Q: A histidine on a helix, with an aspartate one turn away, marks this site on a DUF1801 domain-containing protein from Rhodobacterales.
The target is: MRTLIKSVAQADPTIGSVREERAWGQPSFRTPHKGIGTAVRLGRSKSGIPHLYVHCQTTLIADFRAKWGDDFAYDGNRGLAVTDPNDPRIADFIHSVLSYRLR
The starting nanobody is: QVQLVESGGGLVQAGGSLRLSCGASGTSYSFFYMGWYRQASGKQRELVASIFYGGKENYADSVKGRFTISRDNAKNTVYLQMNSLKPEDTAVYYCKALIFKGAGLTGYWGQGTQVTVSS

Predicted structure:
């Protein structure tokens, strides 16, 4: 998942790169400039399922759910379950996070 | 094994139009990124236009307003509509795609299609 996030950023020159840090002991990734995107955190649900977490006040989860509905599982307005990291919609979600402020 | 096949190149008069297509075979995965690049004789390969899975487009300044990129995610196909062609657009045009393979994105190139714009 870390490699995918970095690859998505590198694929779009308007993003370019990500800064990795820790949030609540978990890897968190953000754009180097605040005007490009927002942060995504790698975590797991209570049952151990990998998740991408974003700030609950963004529209990212709501917008993704409007597109894909029950094809995915969600944690409120903050979490997206990742059962297949090779699904191109997961990379599209990451791209939306890292370009959030450019929308 | 993934293969990208370009088509639609050829000889055209200045002011004319061409439409390039790039289709993929050997995979059921949709591409995250598809882009058109060109290389004129004696020059470096340059990005012309690109499109992401979510629909975000990017264009080189030299082609803005004249070229339009589009994609059909169901067919894994990308198109480049080239209008108002100039002799300076003469080049070999290459398709590039980024596809998910394992834990990351893997890049593939087509073999290229020649576009020649006569004055």
């Amino acid at each position: 998942m870390r490699t995918l996030i970095k690859s998505v950023a590198q694929a779009d020159p308007t993003i370019g790169s990500v800064r990795e840090e820790r949030a609540w002991g978990q890897p968190s990734f953000r754009t180097p400039h605040k005007g490009i995107g927002t942060a995504v955190r790698l975590g797991r649900s209570k049952s151990g399922i990998p998740h991408l977490y974003v700030h609950c006040q963004t529209t990212l989860i709501a917008d993704f759910r409007a597109k894909w509905g029950d094809d995915f599982a969600y944690d409120g307005n903050r979490g997206l379950a990742v059962t297949d990291p090779n699904d191109p919609r997961i990379a599209d979600f990451i791209h939306s996070v890292l370009s959030y402020r450019l929308r | 094994q993934v293969q990208l096949v370009e088509s639609g190149g050829g000889l055209v008069q200045a002011g004319g139009s061409l439409r390039l297509s790039c289709g993929a075979s050997g995979t059921s995965y949709s591409f995250f990124y598809m882009g058109w690049y060109r290389q004129a004789s004696g020059k470096q390969r340059e990005l012309v236009a690109s499109i992401f899975y979510g629909g975000k487009e990017n264009y080189a300044d030299s082609v803005k307003g004249r070229f339009t990129i589009s994609r059909d995610n169901a067919k894994n196909t990308v198109y480049l509509q080239m209008n108002s062609l100039k002799p300076e657009d003469t080049a070999v045009y290459y398709c590039k795609a980024l596809i998910f393979k394992g834990a990351g994105l893997t890049g593939y190139w087509g073999q290229g299609t020649q576009v020649t714009v006569s004055s």
What is the evidence?

A: Structures and binding outcomes alike are model predictions, not assay measurements. Numbering is sequential along each chain. Replacements are in the binder, and the residues they touch are the target's. The reference is the best design so far.

Q: F32 in CDR1 rests against V8, A91 and H95. Which binds more strongly, the reference or the variant with F to L at position 32?

A: The reference, by a wide predicted margin. The variant finds no reliable binding pose, so this starting interface may depend on the ring.

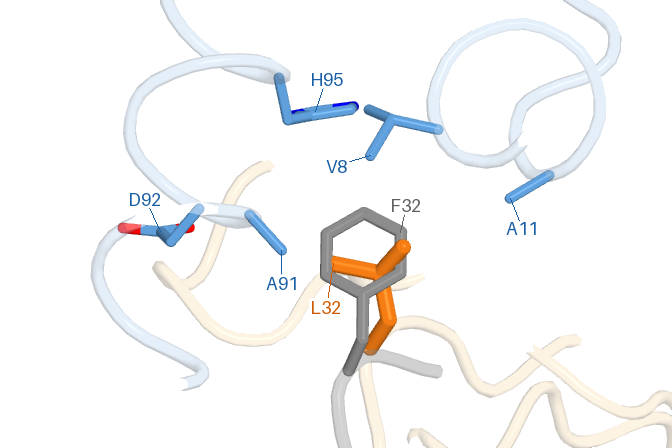
F to L at position 32 near V8, A91 and H95, with the old side chain gray, the new orange and target residues blue. The close-ups each come from a single predicted structure, whose polar contacts are dashed; the text follows the consensus of the predictions, so the two can differ.

Q: Y53 in CDR2 lies on P88, R89 and D92, while A103 in CDR3 grazes T3 and L4. Would Y to L at position 53 with A to E at position 103 hold more firmly?

A: Yes, the prediction is firmer, making this the reference. L53 keeps the same partners, while E103 meets T3 and forms a backbone-to-backbone hydrogen bond with L4. Binder F32 gains D92, and L105 gains V8. Either replacement could be responsible.

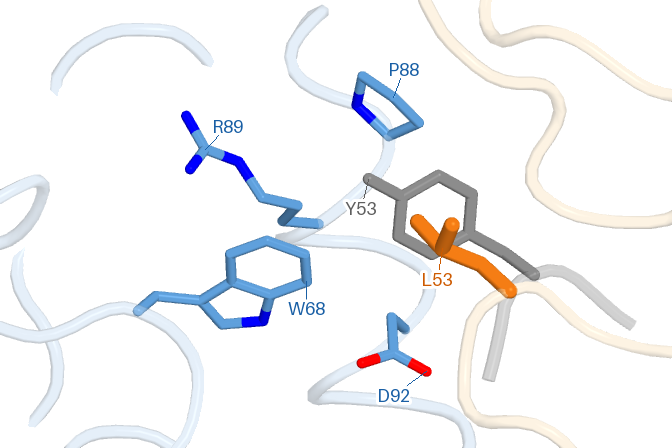
Y to L at position 53 near P88, R89 and D92.

Q: Y33 brushes A11, and G54's backbone hydrogen-bonds to D92. Should Y to F at position 33 with G to T at position 54 go into affinity maturation?

A: No, predicted binding falls sharply. F33 has no lasting contact. T54 keeps the backbone bond and adds one to H95, but binder L53 loses P88 and R89, and L105 loses L4. A side chain at 54 may displace the loop.

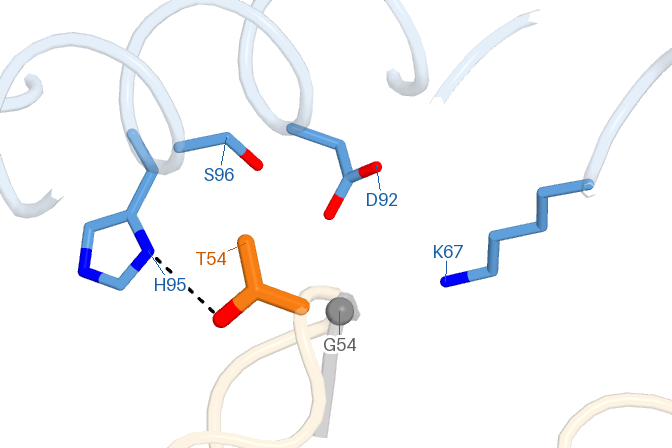
G to T at position 54 near D92 and H95.

Q: G102 has no regular partner. Does G to L at position 102, with G to N at position 54 beside D92, outperform the reference?

A: No, it is predicted to underperform. N54 bonds to D92 and H95, and L102 reaches P85, but binder F100 loses P85 and N86, and L105 loses L4. Either glycine may be needed for loop shape.

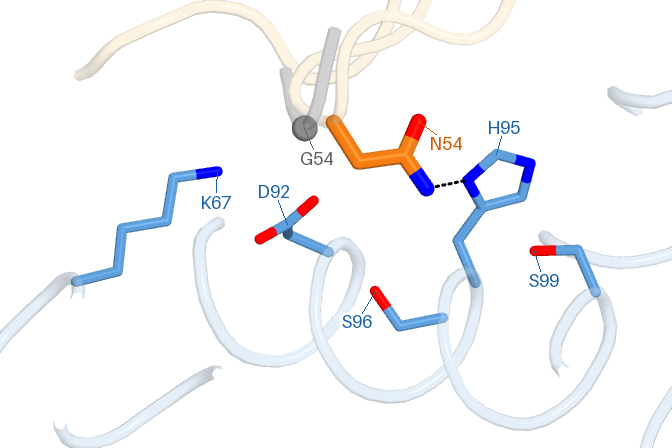
G to N at position 54 near D92 and H95.

Q: F52 covers A11, D12 and H95, and F100 touches L4, P85 and N86. If built, would F to M at position 52 with F to L at position 100 beat the reference?

A: Probably not; it is expected to fall far short. M52 loses A11, L100 trades P85 for P88, and binder L53 loses D92. Flexible methionine may cover less than the flat ring, though neither replacement is isolated.

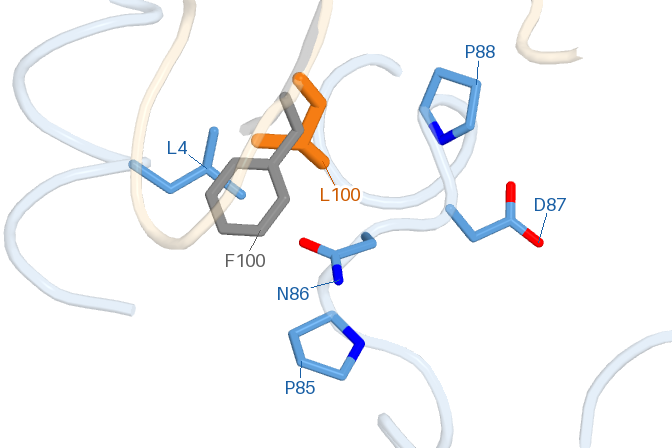
F to L at position 100 near L4, N86 and P88.

Q: S30 skims P88, and L53 contacts P88, R89 and D92. Is S to R at position 30 with L to I at position 53 stronger, weaker or unchanged?

A: Weaker, as modelled. R30 brings positive charge near R89, suggesting repulsion, and I53 loses R89. Binder L98 gains A11, but Y29 loses D84 and P88, and F32 loses D92.

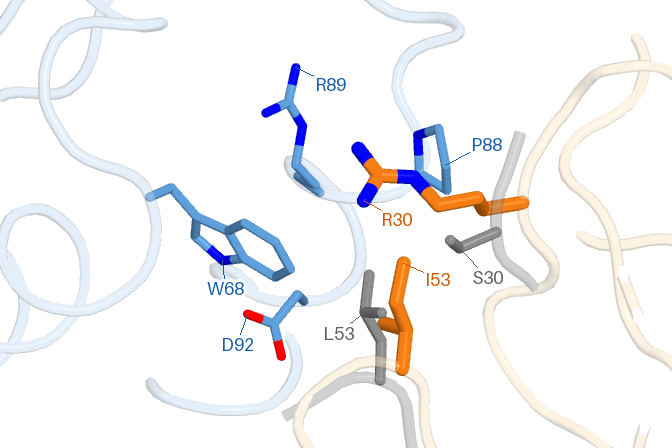
S to R at position 30 and L to I at position 53 near P88 and R89.

Q: F100 sits against L4, P85 and N86. How does F to V at position 100 rank?

A: It is predicted stronger and becomes the reference. V100 keeps L4 and N86 and gains no partner, so a compact side chain perhaps simply fits better.

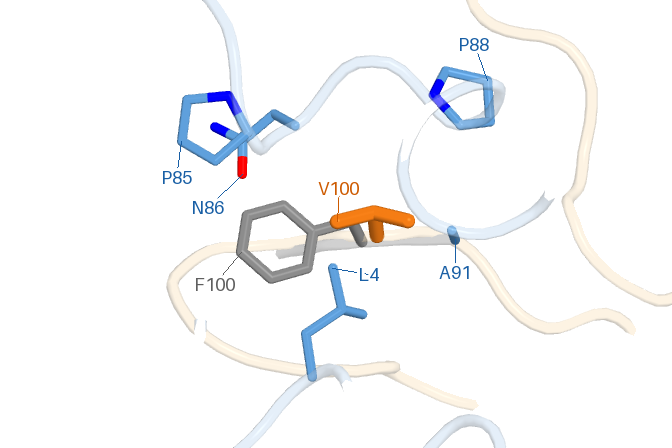
F to V at position 100 near L4 and N86.

Q: Y29 hydrogen-bonds to D84 and lies along N86, D87 and P88, while E103 bonds to L4. Would Y to I at position 29 with E to R at position 103 tighten the grip?

A: No, the computed grip is about the same. I29 makes no sustained contact. R103 keeps the bond to L4, which uses only backbone and so plausibly tolerates the charge reversal.

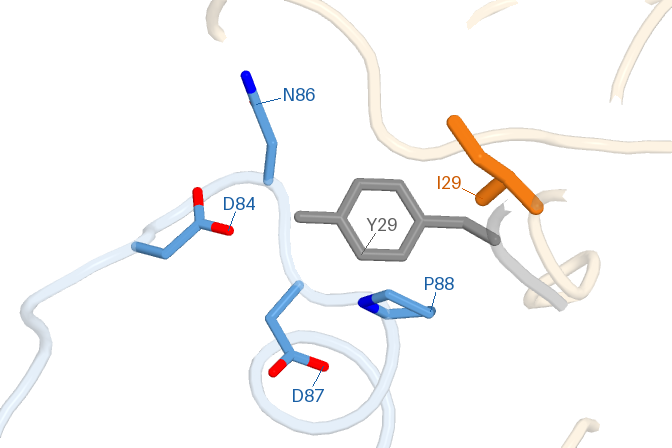
Y to I at position 29 near D84, N86 and P88.

Q: F32 now touches V8, A91, D92 and H95. Is F to L at position 32 worth including on this reference?

A: It is optional, as predicted binding is unaffected. L32 retains only A91 and D92. The same replacement was very costly earlier, so the intervening changes seem to have reduced reliance on the ring.

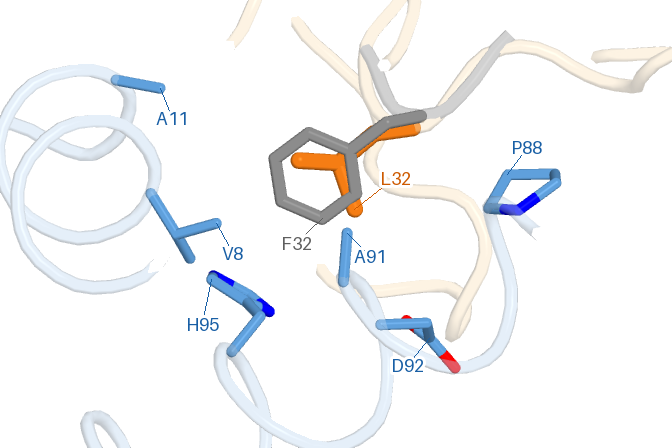
F to L at position 32 near V8, A91, D92 and H95.

Q: K56 forms a salt bridge with D12, hydrogen-bonds to T14 and leans on H95. Does K to S at position 56 do better?

A: No, they perform alike in the model. S56 merely grazes H95. The lost polar bonds may be worth little because water competes for them.

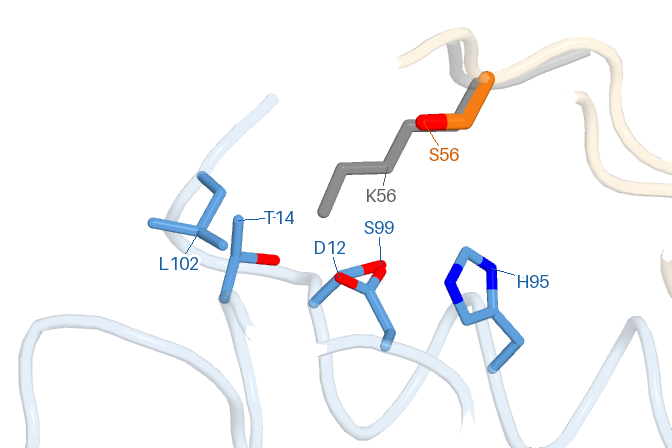
K to S at position 56 near D12, T14 and H95.

Q: Y29 lies by D84 and N86 through P88, while I99 has no consistent partner. Would Y to R at position 29 with I to L at position 99 beat the reference?

A: Most likely yes, by the prediction, and it takes over as reference. R29 forms a salt bridge with D84, touches N86 and bonds to its backbone. L99 stays out of contact, and binder V100 gains P88. Charge pairing or a reshaped CDR3 could explain the gain.

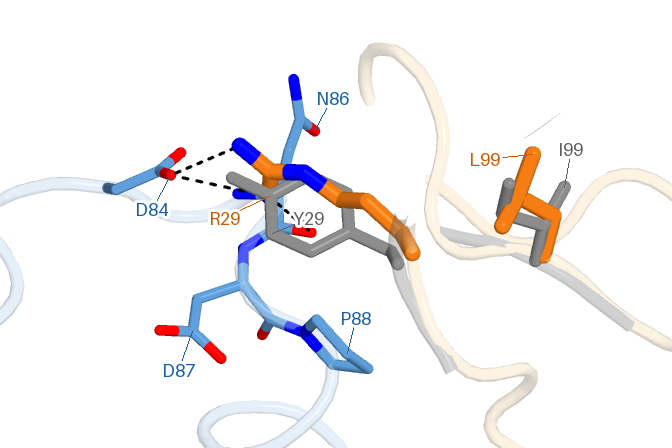
Y to R at position 29, from the variant also carrying I to L at position 99, near D84 and N86.

Q: S30 and L98 lightly touch P88 and A11, respectively. Where does S to A at position 30 with L to K at position 98 belong: stronger, weaker or no change?

A: No predicted change. Both contacts stay marginal, which probably explains the tolerance, although binder N58 gains a hydrogen bond to D12.

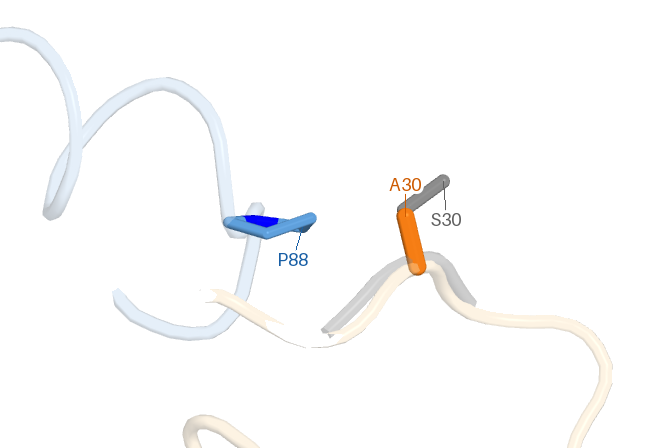
S to A at position 30 near P88.

Q: R29 engages D84 and N86. How does R to I at position 29 compare with the reference?

A: Their predicted binding looks equivalent. I29 touches only P88, so the salt bridge seems dispensable and is unlikely to explain the earlier gain alone.

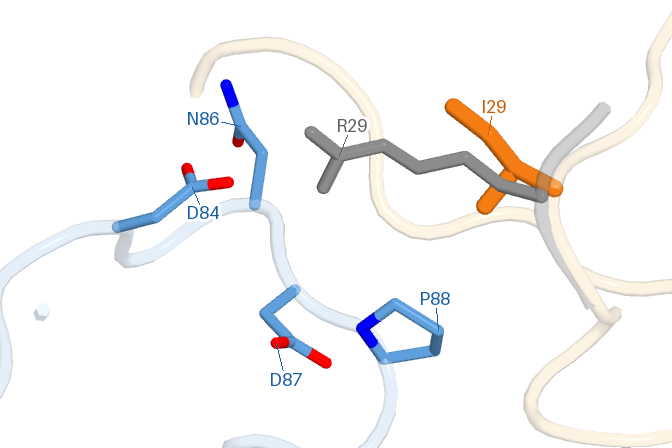
R to I at position 29 near D84, N86 and P88.

Q: L105 nestles against L4, S7 and V8. Would L to I at position 105 hold more firmly?

A: No, less firmly in the prediction. I105 keeps all three partners, and binder E103 gains M1, P85 and N86. The contacts leave the loss unexplained, though branching nearer the backbone may suit this helix face poorly.

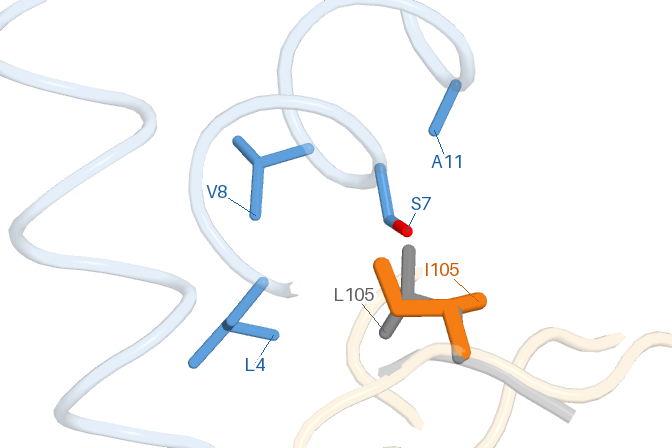
L to I at position 105 near L4, S7 and V8.

Q: S30 grazes P88, and F32 spans V8, A91, D92 and H95. Should S to D at position 30 with F to Y at position 32 go forward?

A: No, the pair is expected to undermine binding. Contacts are unchanged, leaving the cause unclear, though the added charge or hydroxyl may be costly to shield from water.

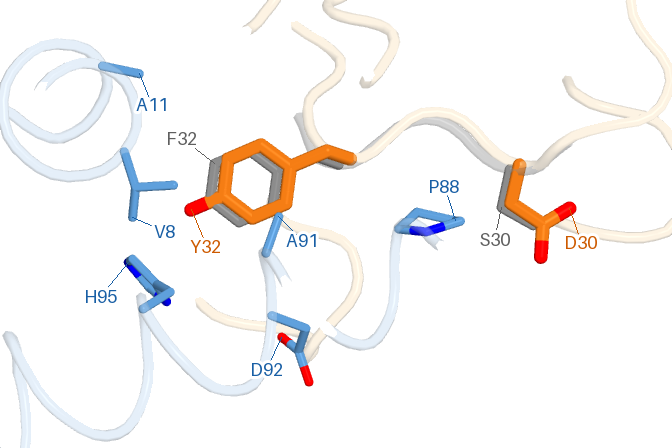
S to D at position 30 and F to Y at position 32 near V8, P88 and H95.

Q: Y33 just reaches A11, and V100 meets L4, N86 and P88. Does Y to F at position 33 with V to I at position 100 outperform the reference?

A: No, modelled binding is weaker. F33 still brushes A11, and I100 adds A91. Extra bulk at 100 or the missing hydroxyl at 33 could be the cause.

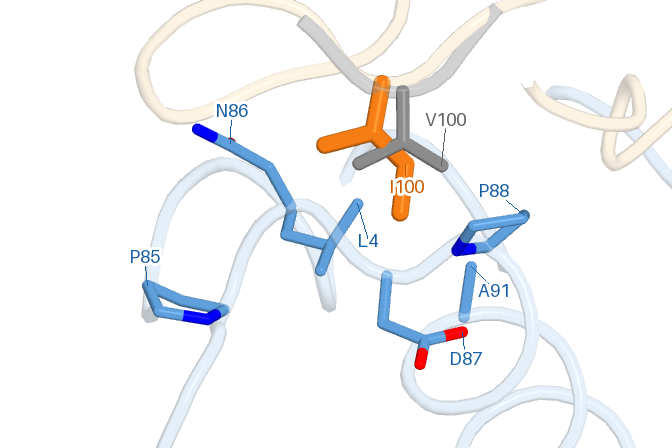
V to I at position 100 near L4, N86, P88 and A91.

Q: With V100 on L4, N86 and P88, would V to T at position 100 come out ahead?

A: Probably not; they are predicted to be even. T100 loses L4, keeps N86 and P88, and bonds to N86's backbone, while binder N58 bonds to D12. Threonine is about valine's size, suggesting shape matters more than polarity here.

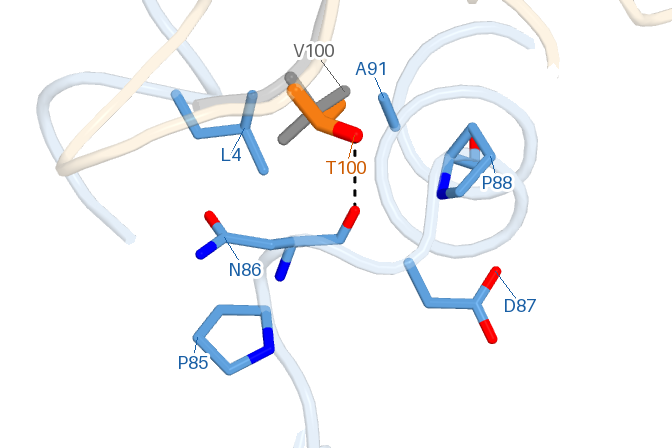
V to T at position 100 near L4, N86 and P88.

Q: Which design is best overall?

A: The one carrying R29, L53, L99, V100 and E103. It has a confidently modelled interface and is predicted to bind far better than the start.
Its sequence is: QVQLVESGGGLVQAGGSLRLSCGASGTSRSFFYMGWYRQASGKQRELVASIFLGGKENYADSVKGRFTISRDNAKNTVYLQMNSLKPEDTAVYYCKALLVKGEGLTGYWGQGTQVTVSS

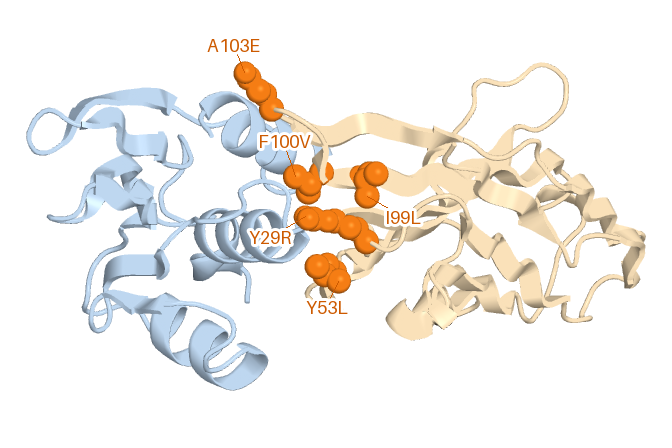
The final complex, with the target pale blue, the binder pale orange and side chains differing from the start as orange spheres.

Q: What does this target want from a binder?

A: The predictions favor nonpolar side chains across its helices: F32 and F52 around target H95, L53 on P88, R89 and D92, and L105 on L4, S7 and V8. Leucine can serve at 32, but only in an improved background. Position 100 suits compact valine or threonine beside target N86, and glycine at 54 supplies a backbone bond to D92. The salt bridges from binder positions 29 and 56 appear optional.

Avoid isoleucine at 105. On the weaker evidence of paired replacements, also be wary of charge at 30, phenylalanine at 33, methionine at 52 and replacing the glycines at 54 or 102.